# Tuning a minibinder against a DUF5103 domain-containing protein

The target, a DUF5103 domain-containing protein from the FCB group of bacteria (possibly one domain of it): MIIGIINVSSSHPFKGLIIKRFLLLYGLLLCSSISSQQIDTLDFKLPAFSFTPKVFHHPSRVLLNSKIFELEVFTDFPKEDIRQVSLFYRTDAAPRYIEHLFEQNEKRYVFRFNPKKTPAVYITYFFTVSLNNGSMYATPVDSSGTLVPITKYLLDPAEYYKKRSEIKN

The starting binder, 66 residues long: GEDREAAESALRLLRQLFEVMYDSLNPEEREAIRRILRGLENVSPSERRIYLRRAYELMRRMFREQ

Structure prediction before any mutation:
Amino acid sequence: MIIGIINVSSSHPFKGLIIKRFLLLYGLLLCSSISSQQIDTLDFKLPAFSFTPKVFHHPSRVLLNSKIFELEVFTDFPKEDIRQVSLFYRTDAAPRYIEHLFEQNEKRYVFRFNPKKTPAVYITYFFTVSLNNGSMYATPVDSSGTLVPITKYLLDPAEYYKKRSEIKN
Amino acid sequence: GEDREAAESALRLLRQLFEVMYDSLNPEEREAIRRILRGLENVSPSERRIYLRRAYELMRRMFREQ
């Protein structure tokens, strides 16, 4: 079991008891209809493994508000073990988290954000990966394994290059 | 065993996701998620993994893009 200490969320502007009642009913029905399942036996026929499977993201140092940028997550889990990979993100203009679900057959789990279509001062985000065996992972996490979403400010290119010139002076 | 460890890891993640997103949820959504999490605590450890997957899927439906 690896580094992905894991957390969950959603964002709908729904109101009222109707959603709460449906979630409770579906939760109860799912719980009552789920029977105990025989557990997978871990198969250790694998050869020496050079590193432990994990979920990780390398944040960009700078994001600009003038062009499309990419947010990417990597995992060492075999694709056949993965149930889903998602990005959860929000901005200052739309502070409710939105899920972007990556497709199962993706070679790369890359999300493209267009700040011209969706203006933002900052974006806050994290990734989740769930496996078919029920394990869940998230990134980034701190040294205690607690999920800590990344916030990146989208910089104006003119201001960004101006600051770099002032630092050199 | 490993199933219990996986289930405990998943439950911890579900709670952390709730904490991370708490401010973006309305009060009804917060209560709905609390009830899901409390219900999961009452499921036997051996069955908890399957229920956690279902609970996560139910919670994700709240965050689908409209």
């Amino acid at each position: 079991m690896i580094i992905g200490i894991i957390n969950v969320s959603s964002s709908h502007p729904f109101k009222g008891l109707i959603i709460k009642r449906f979630l409770l009913l579906y939760g109860l029905l799912l719980c009552s209809s789920i029977s105990s399942q025989q557990i997978d036996t871990l198969d250790f026929k694998l050869p020496a493994f050079s590193f432990t499977p994990k979920v990780f993201h390398h944040p960009s140092r700078v994001l600009l508000n003038s062009k499309i940028f990419e947010l990417e997550v990597f995992t060492d889990f075999p694709k056949e073990d993965i149930r889903q990979v998602s990005l959860f993100y929000r901005t200052d203009a739309a502070p409710r988290y939105i899920e972007h679900l990556f497709e199962q057959n993706e070679k790369r789990y890359v999300f493209r954000f267009n700040p011209k279509k969706t203006p933002a001062v900052y974006i806050t985000y994290f990734f989740t990966v769930s496996l078919n065996n029920g394990s869940m992972y998230a990134t980034p996490v701190d040294s205690s394994g607690t999920l800590v979403p990344i916030t990146k400010y989208l910089l104006d290119p003119a201001e960004y290059y101006k600051k770099r010139s002032e630092i050199k002076n | 065993g490993e199933d219990r460890e996986a289930a405990e890891s998943a439950l911890r993640l579900l709670r952390q996701l709730f904490e991370v997103m708490y401010d973006s949820l309305n009060p009804e959504e917060r209560e709905a998620i609390r009830r899901i999490l409390r219900g999961l605590e009452n499921v036997s450890p051996s069955e908890r993994r399957i229920y956690l997957r279902r609970a996560y899927e139910l919670m994700r439906r709240m965050f689908r893009e409209q």

The site is a face of the target's strands and neighbouring loops. The binder's first helix lays nonpolar side chains against target Phe88, Tyr97, Phe126 and Met136. The second helix forms a salt bridge to target Arg96, and the third reaches target Arg83, Gln84 and Glu99.

All structures and binding outcomes here are computed, and none has been measured. Each mutant is compared with the parent sequence, the best design so far, and its replacements are carried forward only if it improves on that parent.

## Mutant 1: L17S, L52F and F63S

Carrying L17S, L52F and F63S, the binder is predicted to attach far less firmly. In the parent, Leu17 rests on target Phe126, Leu52 grazes target Met136, and Phe63 shares a backbone hydrogen bond with target Glu99. The mutant has no reliable binding pose. Trading two large nonpolar side chains for serine may remove needed packing, although the bulkier Phe52 could also contribute.

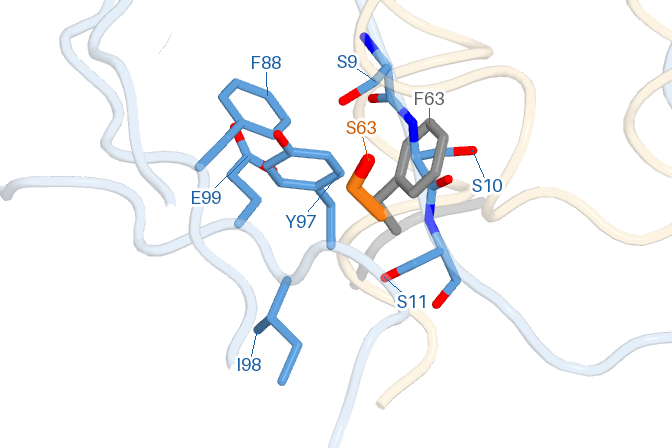
F63S, with the mutant laid onto the parent's pose, showing the old side chain in gray, the new one in orange, and target residues including Phe88, Tyr97 and Glu99 in blue. Dashes in these pictures mark polar contacts in a single prediction; only those that persist from model to model count as bonds in the text.

## Mutant 2: L13Q, E57Y and L58F

With L13Q, E57Y and L58F in place, the model suggests weaker binding. The binder adopts a different pose. Gln13 still lies against target Met136, as Leu13 does, and adds contacts with target Ala48 and Phe49. However, Tyr57 loses the glutamate's salt bridge to target Arg83, and Phe58 loses the leucine's contact with target Leu23. The new contacts apparently do not compensate.

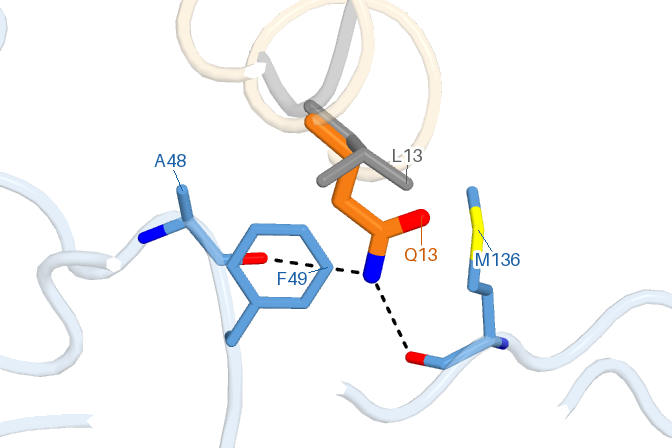
L13Q beside target Ala48, Phe49 and Met136, with the parent laid onto the new pose.

## Mutant 3: V20I, L52I and R53H

Against the target, the V20I, L52I and R53H form is predicted to perform far better than the parent sequence, and becomes the new parent. Ile20 keeps valine's contacts with target Tyr97, Phe126, Leu147 and Pro149, bringing an extra carbon to this hydrophobic patch. Ile52 settles against target Met136, which Leu52 only brushes.

Arg53 holds a positive charge close to target Arg83. The mostly neutral His53 packs there instead and hydrogen-bonds to the backbone of target Leu131 as well as Asn132. As the pose shifts, binder Leu13 gains target Tyr137 and Ala138, and binder Leu14 gains target Met136. Closer packing and less repulsion may both help, but no single replacement can be credited.

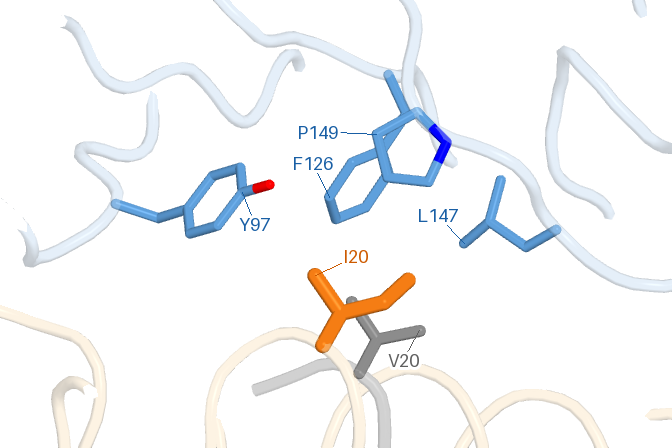
V20I among target Tyr97, Phe126, Leu147 and Pro149.

## Mutant 4: E29R and R60A

The E29R and R60A variant is dropped, with far weaker predicted binding. Arg29 loses the salt bridge to target Arg96 and now carries the same charge as that residue. Ala60 is too short to keep arginine's salt bridge to target Glu99 or its hydrogen bond to target Gln84. The pose shifts and binder His53 loses its hydrogen bonds too. Removing both charge pairs is the likely cause.

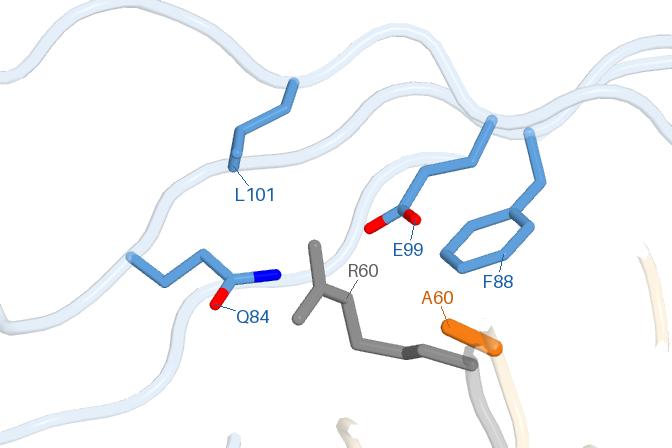
R60A near target Gln84, Phe88, Glu99 and Leu101.

## Mutant 5: A7L, M21L and N42H

Carrying A7L, M21L and N42H, the binder is expected to attach about as firmly as the parent, which stays. Positions 7 and 42 make no lasting target contact in either form. Leu21 covers target Phe88, Tyr97 and Phe126 just as methionine does, so a similarly sized nonpolar residue seems sufficient. A shift in pose costs binder His53 its hydrogen bonds, while binder Ser24 and Tyr56 gain others.

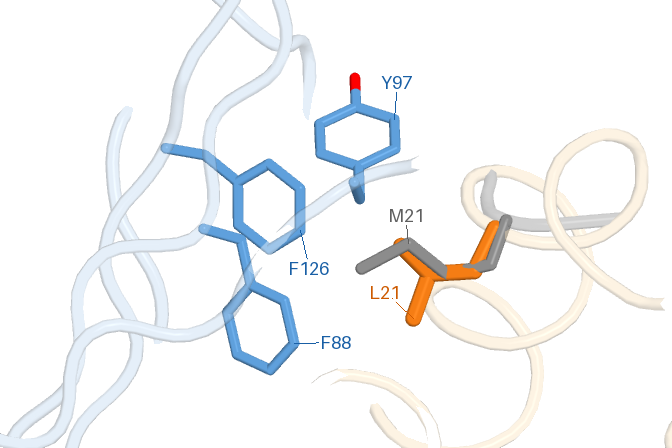
M21L against target Phe88, Tyr97 and Phe126, with the parent laid onto the new pose.

## Mutant 6: D3Y, Q16D and I20P

With D3Y, Q16D and I20P in place, modelled binding is far worse, and no convincing pose emerges. Asp3 has no regular contact to lose, but Gln16 lies on target Thr146 and hydrogen-bonds to the backbone of target Leu147. Aspartate is shorter and cannot normally donate such a bond. Proline probably also distorts the helix where Ile20 meets its hydrophobic patch.

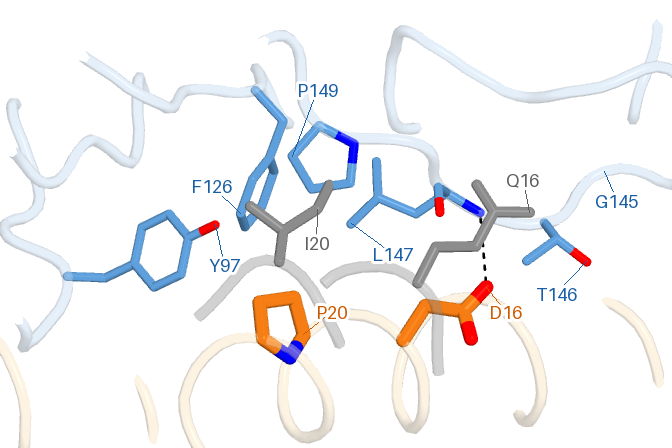
I20P and Q16D near target Tyr97, Phe126, Thr146, Leu147 and Pro149.

## Mutant 7: A6Y, Y56R and F63M

The A6Y, Y56R and F63M form is predicted to perform worse against the target than the parent sequence. Tyr6 makes fuller contact with target Ser135 than alanine does. Arg56 gives up tyrosine's hydrogen bond to target Thr128 and packing on Met136, turning to target Phe88 and Glu99. Met63 merely grazes target Arg96, whereas Phe63 bonds to it through its backbone and rests on target Phe88. The new salt bridge from Arg56 to target Glu99 apparently cannot offset these losses.

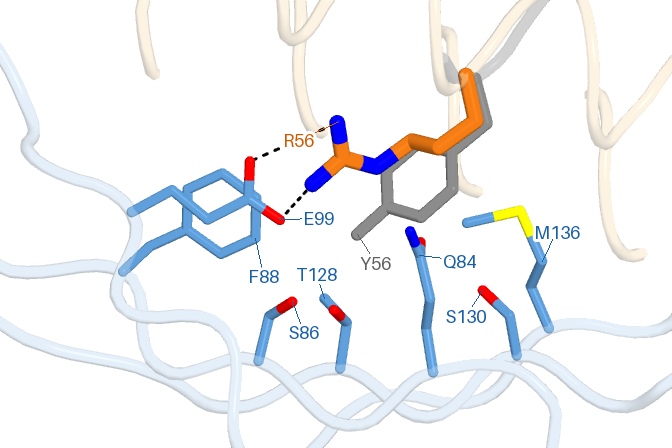
Y56R among target Phe88, Glu99, Thr128 and Met136.

## Mutant 8: I20L and F63D

The I20L and F63D variant is set aside, as its computed binding is far weaker and its pose uncertain. Leucine matches isoleucine in size but branches differently, which might matter against target Tyr97 and Phe126. Asp63 replaces a ring that packs on target Phe88 with a negative charge, potentially near target Glu99. That is the more drastic chemical change, but the two effects cannot be separated.

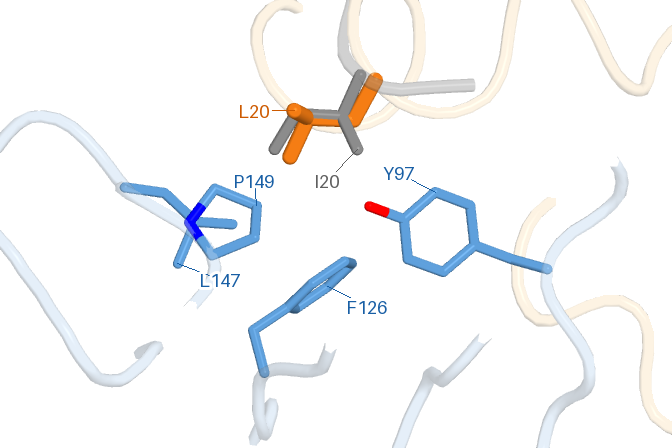
I20L near target Tyr97, Phe126, Leu147 and Pro149, with the mutant laid onto the parent's pose.

## Mutant 9: A6D, L14I and E29A

Carrying A6D, L14I and E29A, the binder is predicted to hold the target less firmly. Asp6 gains a hydrogen bond to target Ser135, and Ile14 preserves leucine's packing on target Met136. Ala29 loses the salt bridge to target Arg96, and in the shifted pose the backbones of binder Ser24, Met62 and Phe63 release that arginine as well. Glu29 may therefore help position Arg96 for its other partners.

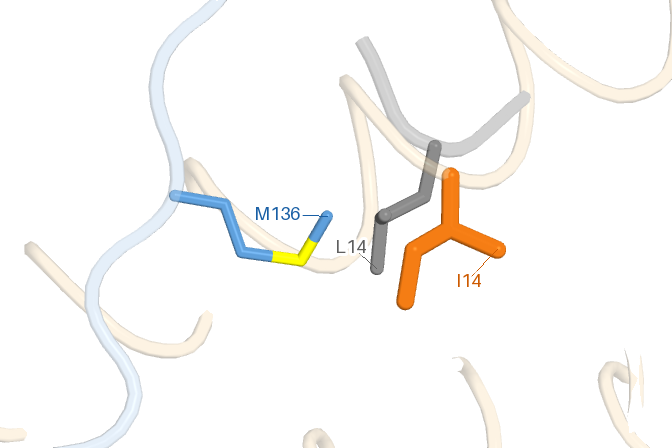
L14I beside target Met136.

## Mutant 10: M21Q, Y56H and F63H

With M21Q, Y56H and F63H in place, the model points to far weaker binding, in a different pose. Gln21 retains target Tyr97 but loses Phe88 and Phe126. His56 hydrogen-bonds to target Arg83, abandoning Thr128 and Met136. His63 still touches target Phe88, and its backbone bond moves from target Arg96 to Glu99. These more polar side chains probably suit the hydrophobic surface poorly.

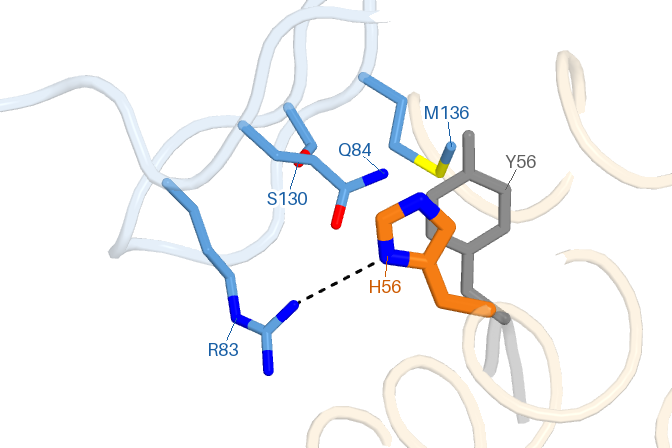
Y56H near target Arg83, Gln84, Ser130 and Met136, with the parent laid onto the new pose.

## Mutant 11: I52S and R54V

Against the target, the I52S and R54V form is expected to do worse than the parent sequence. Neither residue at position 54 makes steady contact. Ser52 only skims target Gly134 and Met136, losing isoleucine's packing on the methionine. The pose shifts, and although some contacts appear elsewhere, binder Leu13 leaves target Tyr137 and Ala138. Lost nonpolar bulk at 52 is the likelier explanation.

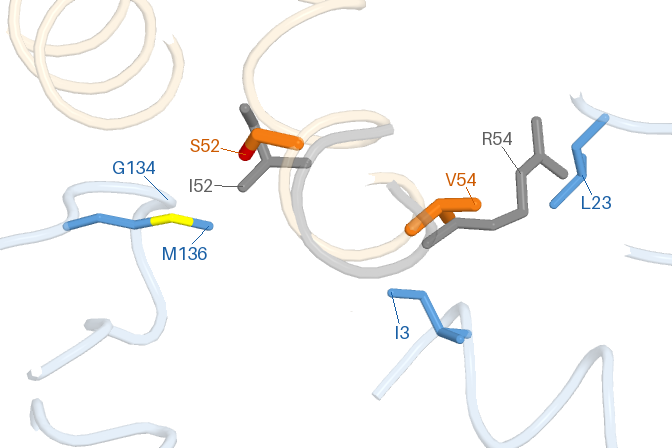
I52S and R54V with target Ile3, Leu23, Gly134 and Met136, the parent laid onto the new pose.

## Mutant 12: E2H and F63L

The E2H and F63L variant brings no clear gain or loss in predicted binding, so the parent stays. Position 2 has no regular target contact before or after. Despite a shift in pose, Leu63 keeps both the packing on target Phe88 and the backbone hydrogen bond to target Arg96. An aromatic ring thus appears unnecessary here.

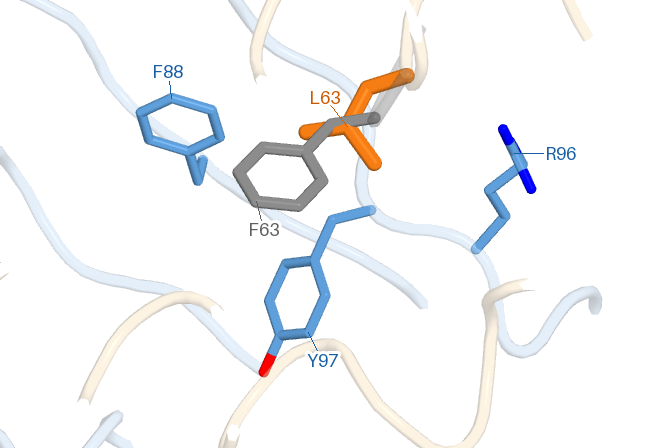
F63L beside target Phe88, Arg96 and Tyr97, with the parent laid onto the new pose.

## Mutant 13: E2T, I50P and R60H

Carrying E2T, I50P and R60H, the binder is predicted to attach less firmly. Positions 2 and 50 make no lasting target contact. His60 touches target Leu101 and hydrogen-bonds to Glu99, but lacks arginine's salt bridge and its bond to target Gln84. Pro50 may also disturb the third helix, where nearby Ile52 loses target Met136 as the pose shifts. A salt bridge gained between binder Glu57 and target Arg83 does not rescue the mutant.

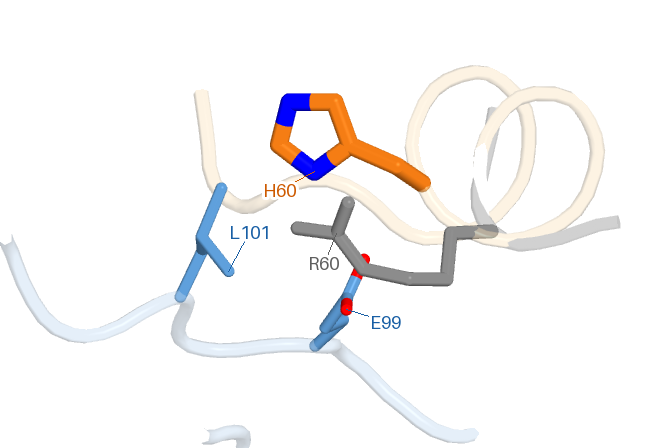
R60H beside target Glu99 and Leu101, with the parent laid onto the new pose.

## Mutant 14: I20F and S24W

With I20F and S24W in place, computed binding falls far below the parent's. Phe20 touches the same target residues as isoleucine. Trp24 lies on target Pro95 and Arg96 but loses the backbone hydrogen bond that Ser24 makes to the arginine. Binder Glu29 also loses its salt bridge there. The larger rings may crowd the interface even while making contacts.

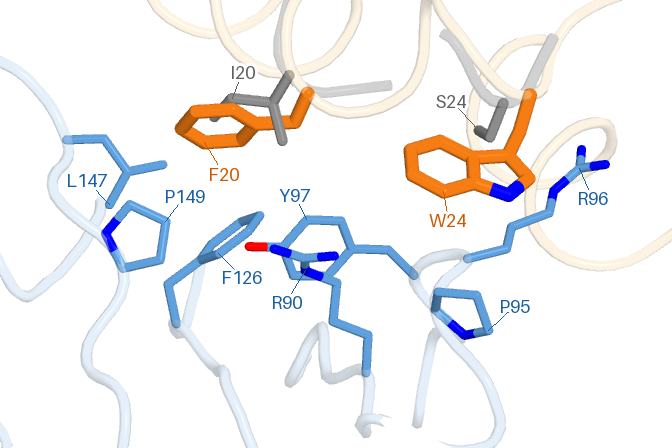
I20F and S24W near target Pro95, Arg96, Tyr97 and Phe126, with the parent laid onto the new pose.

## Mutant 15: S9Q and E65P

The S9Q and E65P form is predicted to perform better against the target than the parent sequence, and takes its place. Gln9 brushes target Met136, as serine does. Pro65, in the binder's terminal loop, grazes target Arg96, where glutamate has no steady contact. These contacts do not explain the gain. Glutamine may favor the helix and proline may stiffen the tail, but both ideas are conjecture.

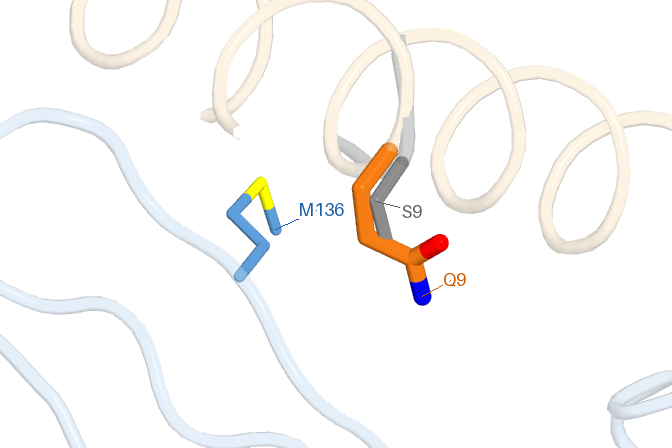
S9Q near target Met136.

## Mutant 16: N26T and R60A

The N26T and R60A variant is passed over, with weaker predicted binding. Loop position 26 only skims target Arg96 with either side chain. Ala60 touches target Phe88 but loses the salt bridge to Glu99. As the pose shifts, binder Tyr56 and Phe63 gain packing, while Phe63 loses its backbone bond to target Arg96. The result again suggests that the charge pair at position 60 matters.

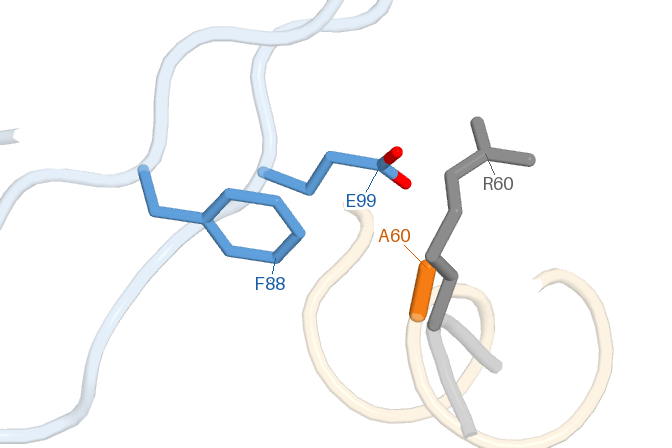
R60A near target Phe88 and Glu99, with the parent laid onto the new pose.

## Mutant 17: L14R, M21Y and S24Y

Carrying L14R, M21Y and S24Y, the binder is expected to attach far less firmly, and it finds no dependable pose. Arg14 puts a charge where leucine meets target Met136. Tyrosines add bulk where Met21 fits against target Phe88, Tyr97 and Phe126, and where Ser24 sits against target Pro95 and Arg96. Both buried charge and crowding are plausible causes.

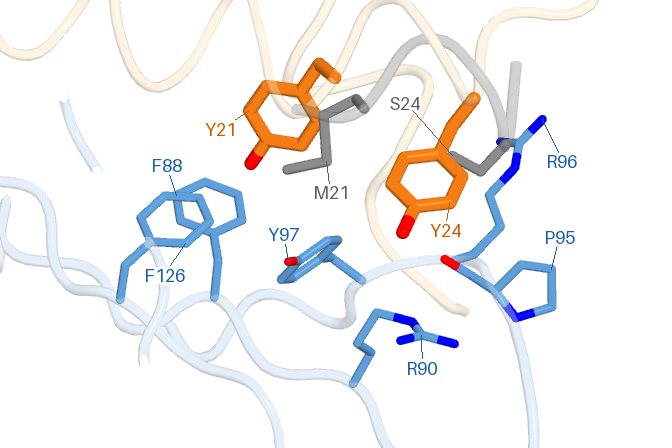
S24Y and M21Y near target Phe88, Pro95, Arg96, Tyr97 and Phe126, with the mutant laid onto the parent's pose.

## The resulting design

The best design carries S9Q, V20I, L52I, R53H and E65P. It is predicted to bind far better than the starting binder, with a confidently modelled interface.

Its sequence is: GEDREAAEQALRLLRQLFEIMYDSLNPEEREAIRRILRGLENVSPSERRIYIHRAYELMRRMFRPQ

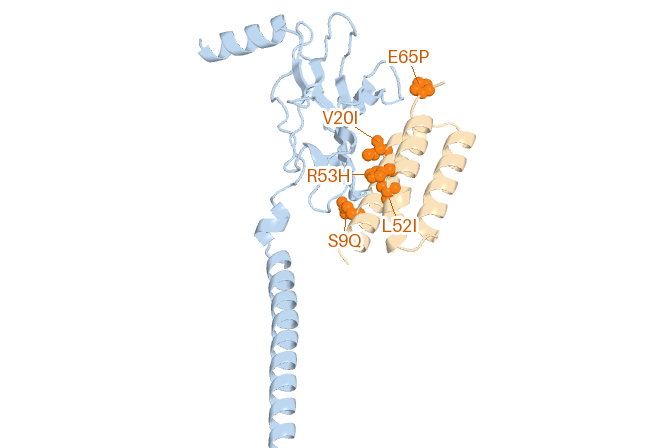
The final complex, with the target in pale blue, the binder in pale orange, and side chains that differ from the start as orange spheres.

## What this target wants from a binder

The predictions favor moderately sized nonpolar side chains on two patches. Binder Leu17, Ile20 and Met21 cover the one around target Phe88, Tyr97 and Phe126, and leucine also serves at 21. Binder Ala10, Leu13, Leu14 and Ile52 gather around target Met136, joined by Tyr56, which also hydrogen-bonds to target Thr128. Phenylalanine or leucine suits binder position 63.

Around these patches, the predictions favor complementary charges: binder Glu29 opposite target Arg96, and binder Arg60 opposite target Glu99. The best design also keeps a small serine at 24, uses Gln16 to bond to the backbone of target Leu147, and places histidine at 53 beside target Arg83.

Predicted binding falls in mutants that put polar or charged residues on the hydrophobic patches, large rings at 20, 21 or 24, or proline within a helix, and in those that break either charge pair. Since every mutant combines replacements, these preferences are inferences, best supported where several mutants agree.